Engineer: A helical leucine sits at the centre of this site on our target, a chemosensory protein from Apinae bees. The binder is an 89-residue helical minibinder.

Target sequence: MKVQILLLFTIFILTSFTEAHRDTTSNFLMDRSYVLKQIDCVLKIKECDAIGKKIIALLPEAVNNHCRKCTSRQAALANKLMIFMEQNYPNQWRLILQYYKTTK

Starting binder: SEETLRANRAMLNAFMRNEQDVIRAKRRARENGDRELLRRALERIERLKERVEARPHSAKAREMFLEMLDSQAEQLEELLAELEAAAAQ

Here is the predicted structure of the unmutated complex.
Amino acid sequence: MKVQILLLFTIFILTSFTEAHRDTTSNFLMDRSYVLKQIDCVLKIKECDAIGKKIIALLPEAVNNHCRKCTSRQAALANKLMIFMEQNYPNQWRLILQYYKTTK
Amino acid sequence: SEETLRANRAMLNAFMRNEQDVIRAKRRARENGDRELLRRALERIERLKERVEARPHSAKAREMFLEMLDSQAEQLEELLAELEAAAAQ
Repeated sequence: MKVQILLLFTIFILTSFTEAHRDTTSNFLMDRSYVLKQIDCVLKIKECDAIGKKIIALLPEAVNNHCRKCTSRQAALANKLMIFMEQNYPNQWRLILQYYKTTK
Repeated sequence: SEETLRANRAMLNAFMRNEQDVIRAKRRARENGDRELLRRALERIERLKERVEARPHSAKAREMFLEMLDSQAEQLEELLAELEAAAAQ
């Protein structure tokens, strides 16, 4: 369960074809802002970009079915992202679970 | 639109506070049988539903907020029924 905030988000970005921009100081500020933007999109506050749409597509399987239908790469990313959310954005994570953890 | 985004953000903030209040109400009702806390939480949820219907939310945000509020109300109603049944034994 050892998770680093920046590492998890950076790994997801790397696998989503947006890996070209890496600057340690910039990454902390941009990663936080980008993470918040993704959380807003998942919670329907803002429109999603391409990465956010992929996250939403994965969320029901990840939270309802332990990602059994995911690829190994998707399952690893989902696990790291869920740990990151639990540790850093627990209030938002509970709302995300409340909305997405359902068969409705 | 900026007005829609403001409404969505404000409602999300209100919903986060309400979620904490719901958790606390359920915990205290289980500890001491105080069903009135559950009834007050249900009333608060109804007021939030009225607010969601009255504000200029995007269609997706409105759908999400109403669905989540209905789910919370269902959980509170189930606990209330459970405690009422326990009190009747």

Analyst: Every structure and binding outcome here is a computer prediction, not a measurement. That leucine is the target's L95, and binder helices 1 and 3 cover both it and a nearby patch around target L43 and I45. Each candidate carries replacements in the binder and is compared with the template, the best design so far.

Engineer: In helix 1, L12 rests against target L43 and I45, and M16 against target Q92 and L95. Is predicted binding tighter or looser after L12W and M16E?

Analyst: Looser, with no reliable pose, so the start remains the template. Tryptophan may be too bulky, or glutamate too polar beside a leucine.

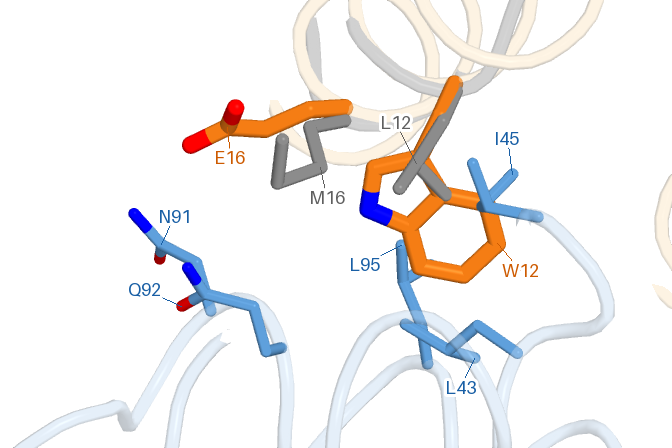
L12W and M16E overlaid on the template pose near target L43, I45 and L95, with old side chains gray, new ones orange and target residues blue. In every panel, a dashed line is a polar contact in that particular model; some don't hold up in repeat predictions, and the text doesn't count them.

Engineer: Binder F15 touches target L95. Is predicted binding lost with L12A and F15K?

Analyst: Yes, it declines, and the pose is uncertain. Both replacements remove hydrophobic surface, so either could be responsible.

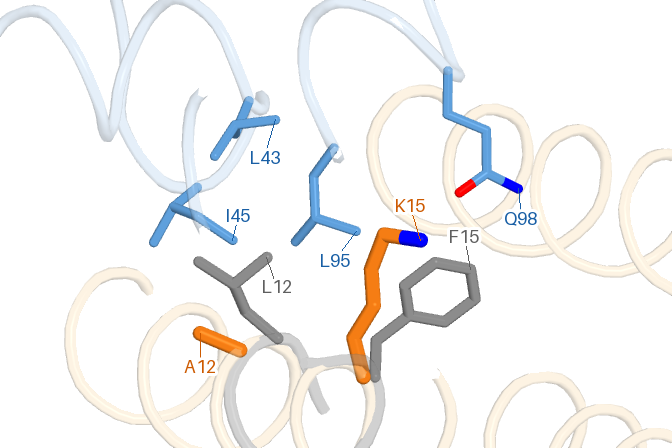
L12A and F15K on the template pose, near target L43, I45 and L95.

Engineer: Binder E19 lies against target R94 and L95, forming a salt bridge with the arginine, while E67 in helix 3 grazes target Y99. Evaluate E19Q with E67K: better binder, worse or equivalent?

Analyst: A far better binder, as predicted, and the new template. Q19 keeps the packing and trades the salt bridge for a hydrogen bond to target Q98. K67 still only grazes Y99, and binder L5 leaves target I45. A neutral amide may be easier to bury beside L95, though neither replacement can take sole credit.

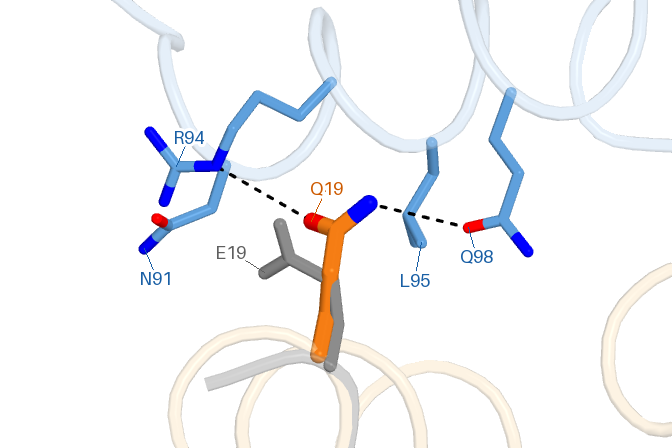
E19Q with target R94, L95 and Q98.

Engineer: Binder R9 forms a salt bridge with target D40, close to the like-charged target K46, and I23 brushes target R94. What is the expected outcome of R9T with I23E?

Analyst: Probably much diminished binding. No dependable pose emerges. Losing the salt bridge is a plausible cause, but I23E may contribute.

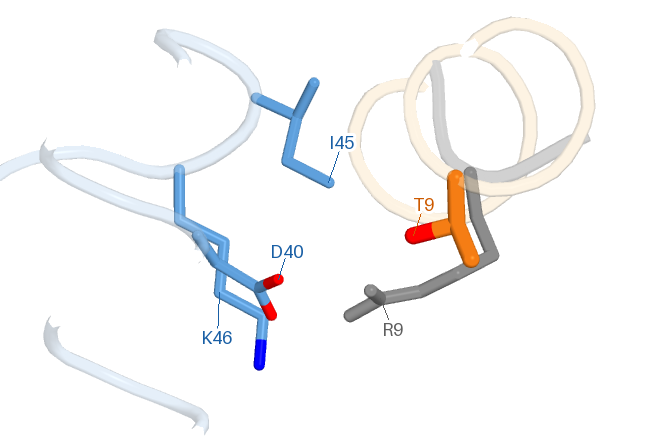
R9T on the template pose, near target D40, I45 and K46.

Engineer: Binder M16 now nestles against target N91, Q92 and L95. Does the candidate with M16R and I23E retain less predicted affinity than the template?

Analyst: Yes, far less, and it cannot be placed reliably. Both replacements turn a nonpolar side chain into a charged one, which may cost more at the closely packed position 16.

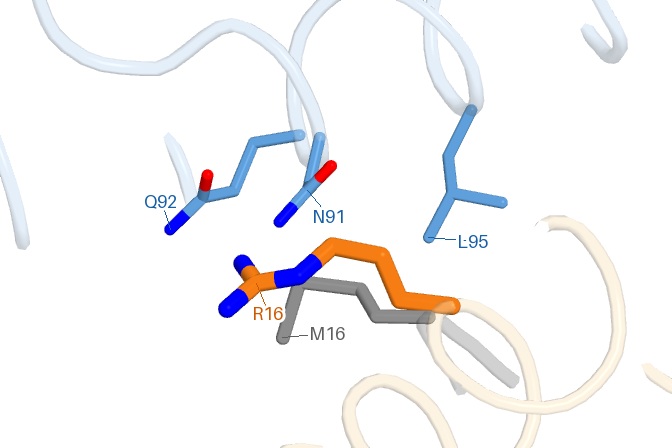
M16R on the template pose, near target N91, Q92 and L95.

Engineer: In helix 3, M68 contacts target L95, Q98 and Y99, with a backbone hydrogen bond to Q98. Tighter or looser after M16R and M68I?

Analyst: Much looser, by prediction, with no settled pose. M16R recurs and so looks suspect, but this pair cannot reveal what M68I does.

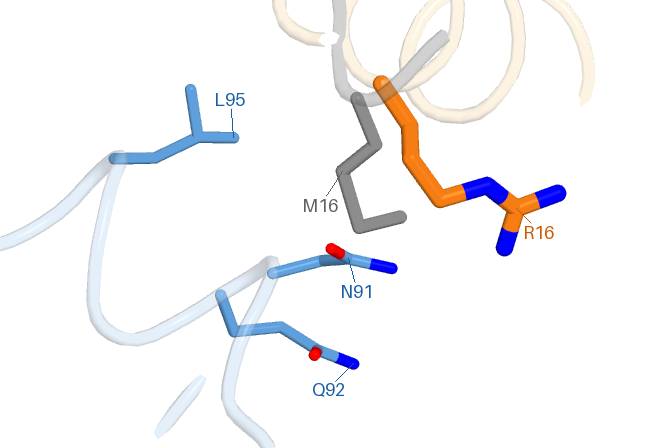
M16R overlaid on the template, beside target N91, Q92 and L95.

Engineer: Binder M64 reaches target L43, K44 and Y99. Is predicted binding lost with M64A and M68I?

Analyst: Yes, it falls steeply, and the placement is unclear. Alanine probably cannot span the two target patches as methionine does, although M68I again comes with it.

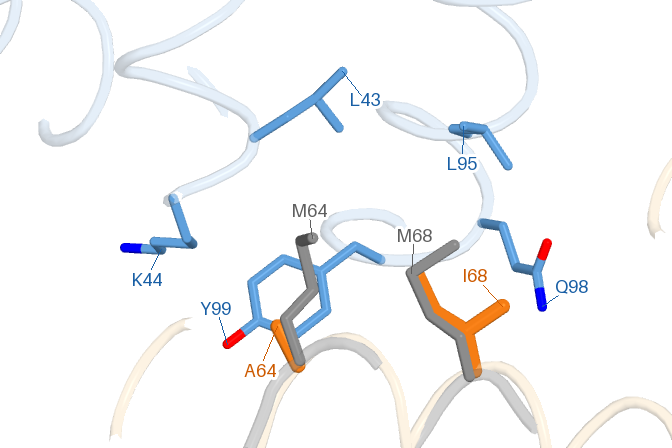
M64A and M68I on the template pose, near target L43, K44, L95 and Y99.

Engineer: Evaluate M16R alone, replacing the methionine against target N91, Q92 and L95: better, worse or equivalent?

Analyst: A far worse predicted binder, with no trustworthy pose. This replacement is enough by itself. Arginine is long and flexible like methionine, so its larger, charged tip is the likely problem.

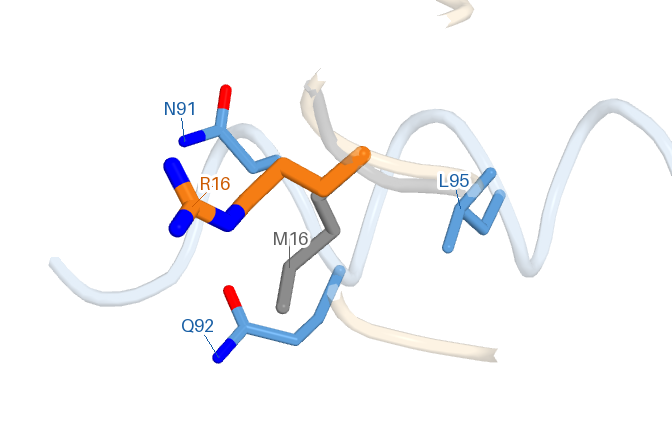
M16R laid onto the template pose, with target N91, Q92 and L95.

Engineer: Binder Q19 touches target R94 and L95 and hydrogen-bonds to Q98. What should we expect from M16H with Q19A?

Analyst: Probably much weaker binding, and the pose is unresolved. Histidine's polar ring may fit poorly where methionine lies, and alanine cannot supply the amide's hydrogen bond.

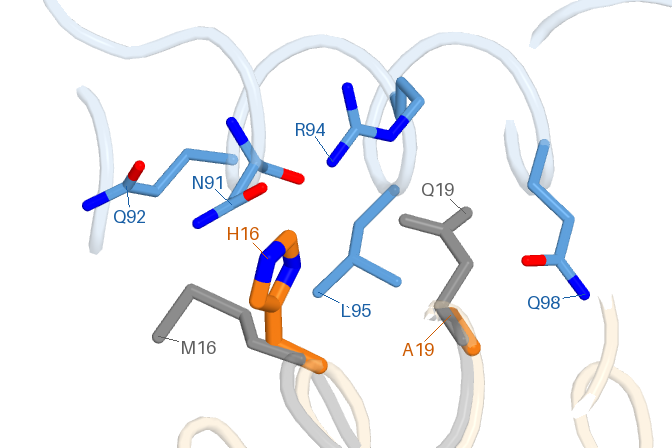
M16H and Q19A on the template pose, near target Q92, R94, L95 and Q98.

Engineer: Binder N8 leans on target I45 and hydrogen-bonds to its backbone. Does the candidate with N8D and M68Y retain less predicted affinity?

Analyst: Yes, far less, without a credible pose. Aspartate lacks asparagine's hydrogen-bond donor, and tyrosine may crowd the target helix. Their effects cannot be separated.

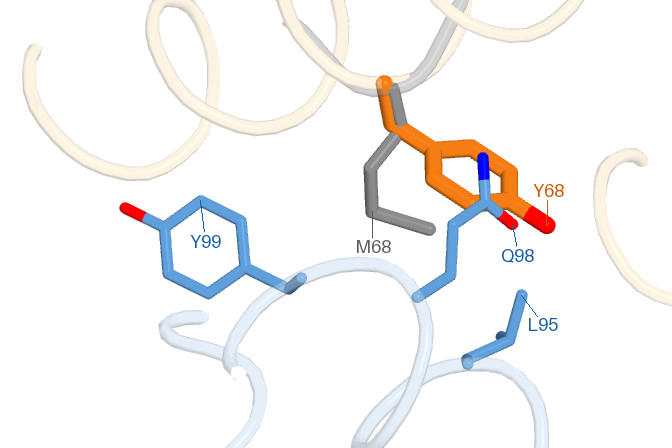
M68Y on the template pose, near target L95, Q98 and Y99.

Engineer: Binder M16 and Q19 both meet target L95. Tighter or looser after M16N and Q19G?

Analyst: Much looser in the prediction, with no clear placement. Asparagine is shorter and more polar than methionine, while glycine removes a side chain and may destabilise helix 1.

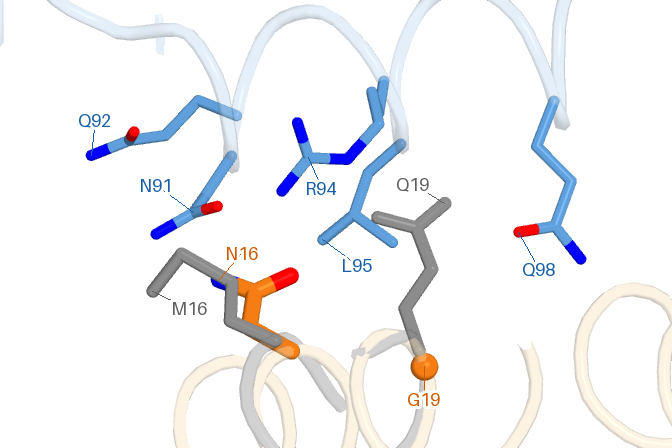
M16N and Q19G on the template pose, near target Q92, R94, L95 and Q98.

Engineer: Binder R9 pairs with target D40, and F65 skims target I45. Is predicted binding lost with R9E and F65Y?

Analyst: Yes, it drops sharply, and no pose is convincing. Like R9T, R9E gives up the positive partner for D40, and it may add repulsion. The tyrosine's share is unknown.

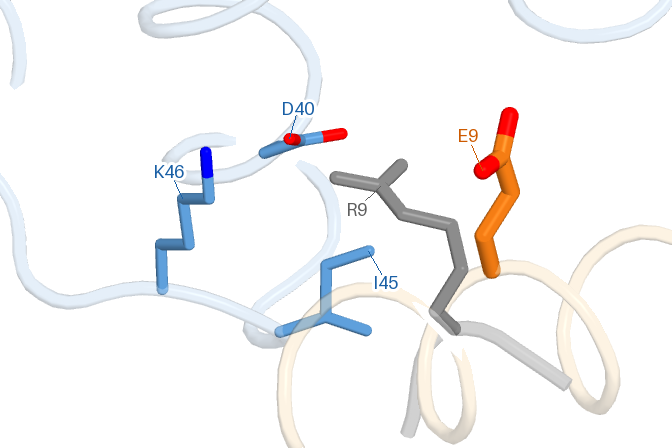
R9E on the template pose, near target D40, I45 and K46.

Engineer: R35 in binder helix 2 has no lasting target contact, while M68 sits against target L95, Q98 and Y99. Evaluate R35E with M68I: better, worse or equivalent?

Analyst: A far better predicted binder, which becomes the template. I68 keeps those partners without the backbone hydrogen bond. Binder E63 now touches and hydrogen-bonds to target Y99, Q19 bonds to the backbone of target N91, and L5 loses target K46.

The more compact isoleucine may let the helices settle differently, though R35E could act through overall charge. In hindsight, M16R and M64A probably explain the earlier losses involving M68I.

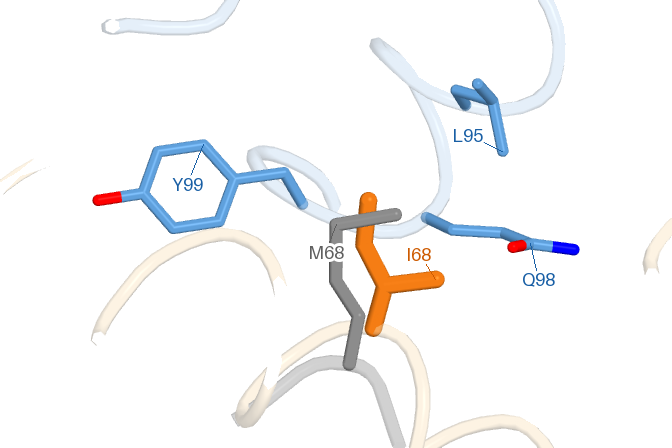
M68I with target L95, Q98 and Y99.

Engineer: Binder F15 meets target L95, and E63 has that bond to target Y99. What is the expected outcome of F15Y with E63L?

Analyst: Probably greatly diminished binding, with no firm pose. Leucine cannot keep the hydrogen bond, and tyrosine's hydroxyl may be awkward in a nonpolar contact.

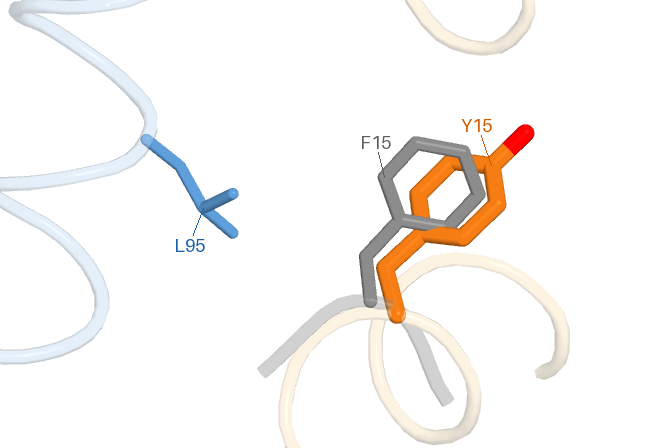
F15Y on the template pose, near target L95.

Engineer: At that same contact with target L95, does F15V alone retain less predicted affinity than the template?

Analyst: No, it is predicted to hold more, and it becomes the template. V15 still touches L95. Binder Q19 gives up L95 and the target N91 backbone for a hydrogen bond to target Q98. Binder I23 settles against target R94, and S71 against Q98. A smaller hydrophobic side chain may let these neighbours approach more closely.

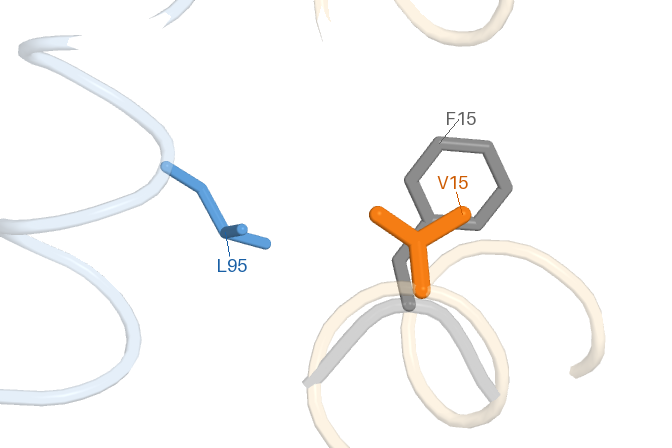
F15V with target L95.

Engineer: Binder L12 covers target L43 and I45, and M64 spans target L43, K44 and Y99. Tighter or looser after L12V and M64Q?

Analyst: Far looser, as modelled, and the pose is indeterminate. Valine may not reach far enough, and glutamine brings a polar tip to a largely nonpolar contact.

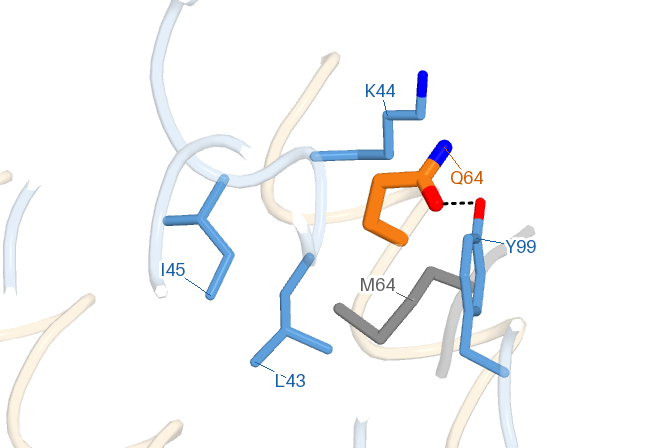
M64Q on the template pose, near target L43, K44 and Y99.

Engineer: Binder K60 now only brushes target K44, and A61 lightly meets target K44 and I45. Is predicted binding lost with K60Y and A61I?

Analyst: Yes, it declines heavily, with no reliable placement. Such faint contacts don't explain a loss this large, though added bulk might obstruct the target loop.

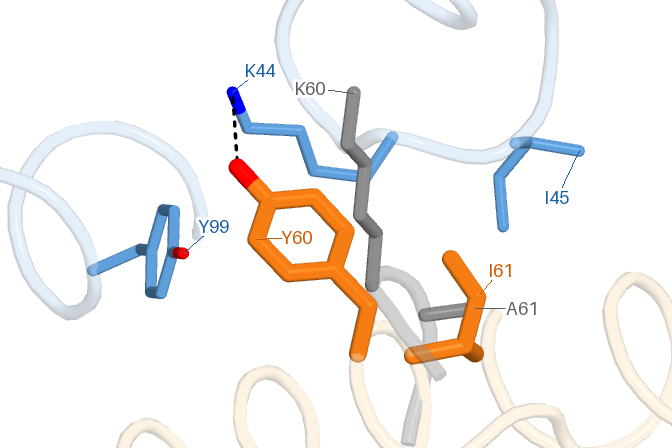
K60Y and A61I on the template pose, near target K44, I45 and Y99.

Engineer: Binder I23 rests on target R94, and M64 on target L43, K44 and Y99. Does the candidate with I23E and M64R retain less predicted affinity?

Analyst: Yes, far less, and its pose is uncertain. Glutamate might attract R94, but both replacements put charge where nonpolar side chains pack, which probably costs more.

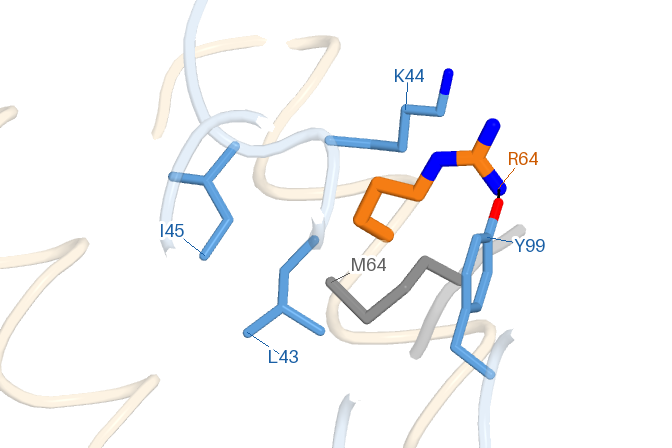
M64R on the template pose, near target L43, K44 and Y99.

Engineer: Which design ranks highest overall?

Analyst: The template carrying F15V, E19Q, R35E, E67K and M68I, which is predicted to bind far better than the start and has a confidently modelled interface.

Final binder: SEETLRANRAMLNAVMRNQQDVIRAKRRARENGDEELLRRALERIERLKERVEARPHSAKAREMFLKILDSQAEQLEELLAELEAAAAQ

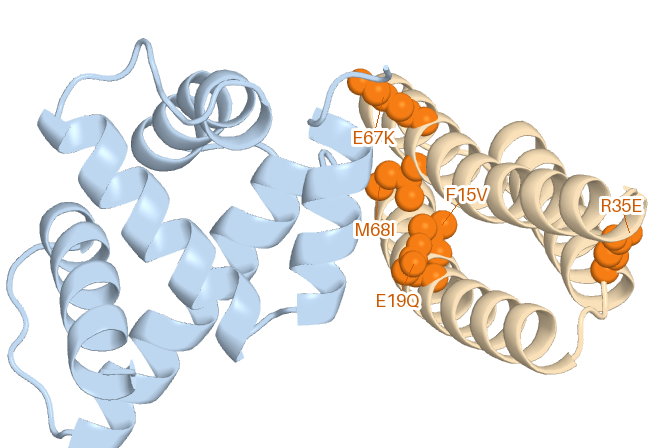
The whole final complex, with the target pale blue, the binder pale orange and side chains that differ from the start as orange spheres.

Engineer: What does this target want from a binder?

Analyst: The predictions favor a nonpolar core of moderately sized side chains. Binder V15, M16 and I68 gather around target L95, L12 covers target L43 and I45, and M64 links target L43 and K44 to Y99. The clearest evidence comes from single replacements: valine outranks phenylalanine at 15, and methionine far outranks arginine at 16.

Around that core, they favor matched polar partners. In the final model, binder R9 pairs with target D40, Q19 and Q72 hydrogen-bond to target Q98, and Q20 to target N91. Binder E63 bonds to target Y99, and K67 to its backbone.

They disfavor charged or polar side chains in the core, shortening binder positions 12 or 64, removing the positive charge at 9, and adding bulk at 60 and 61. Most of those cautions rest on paired replacements, so they are less certain for any one position.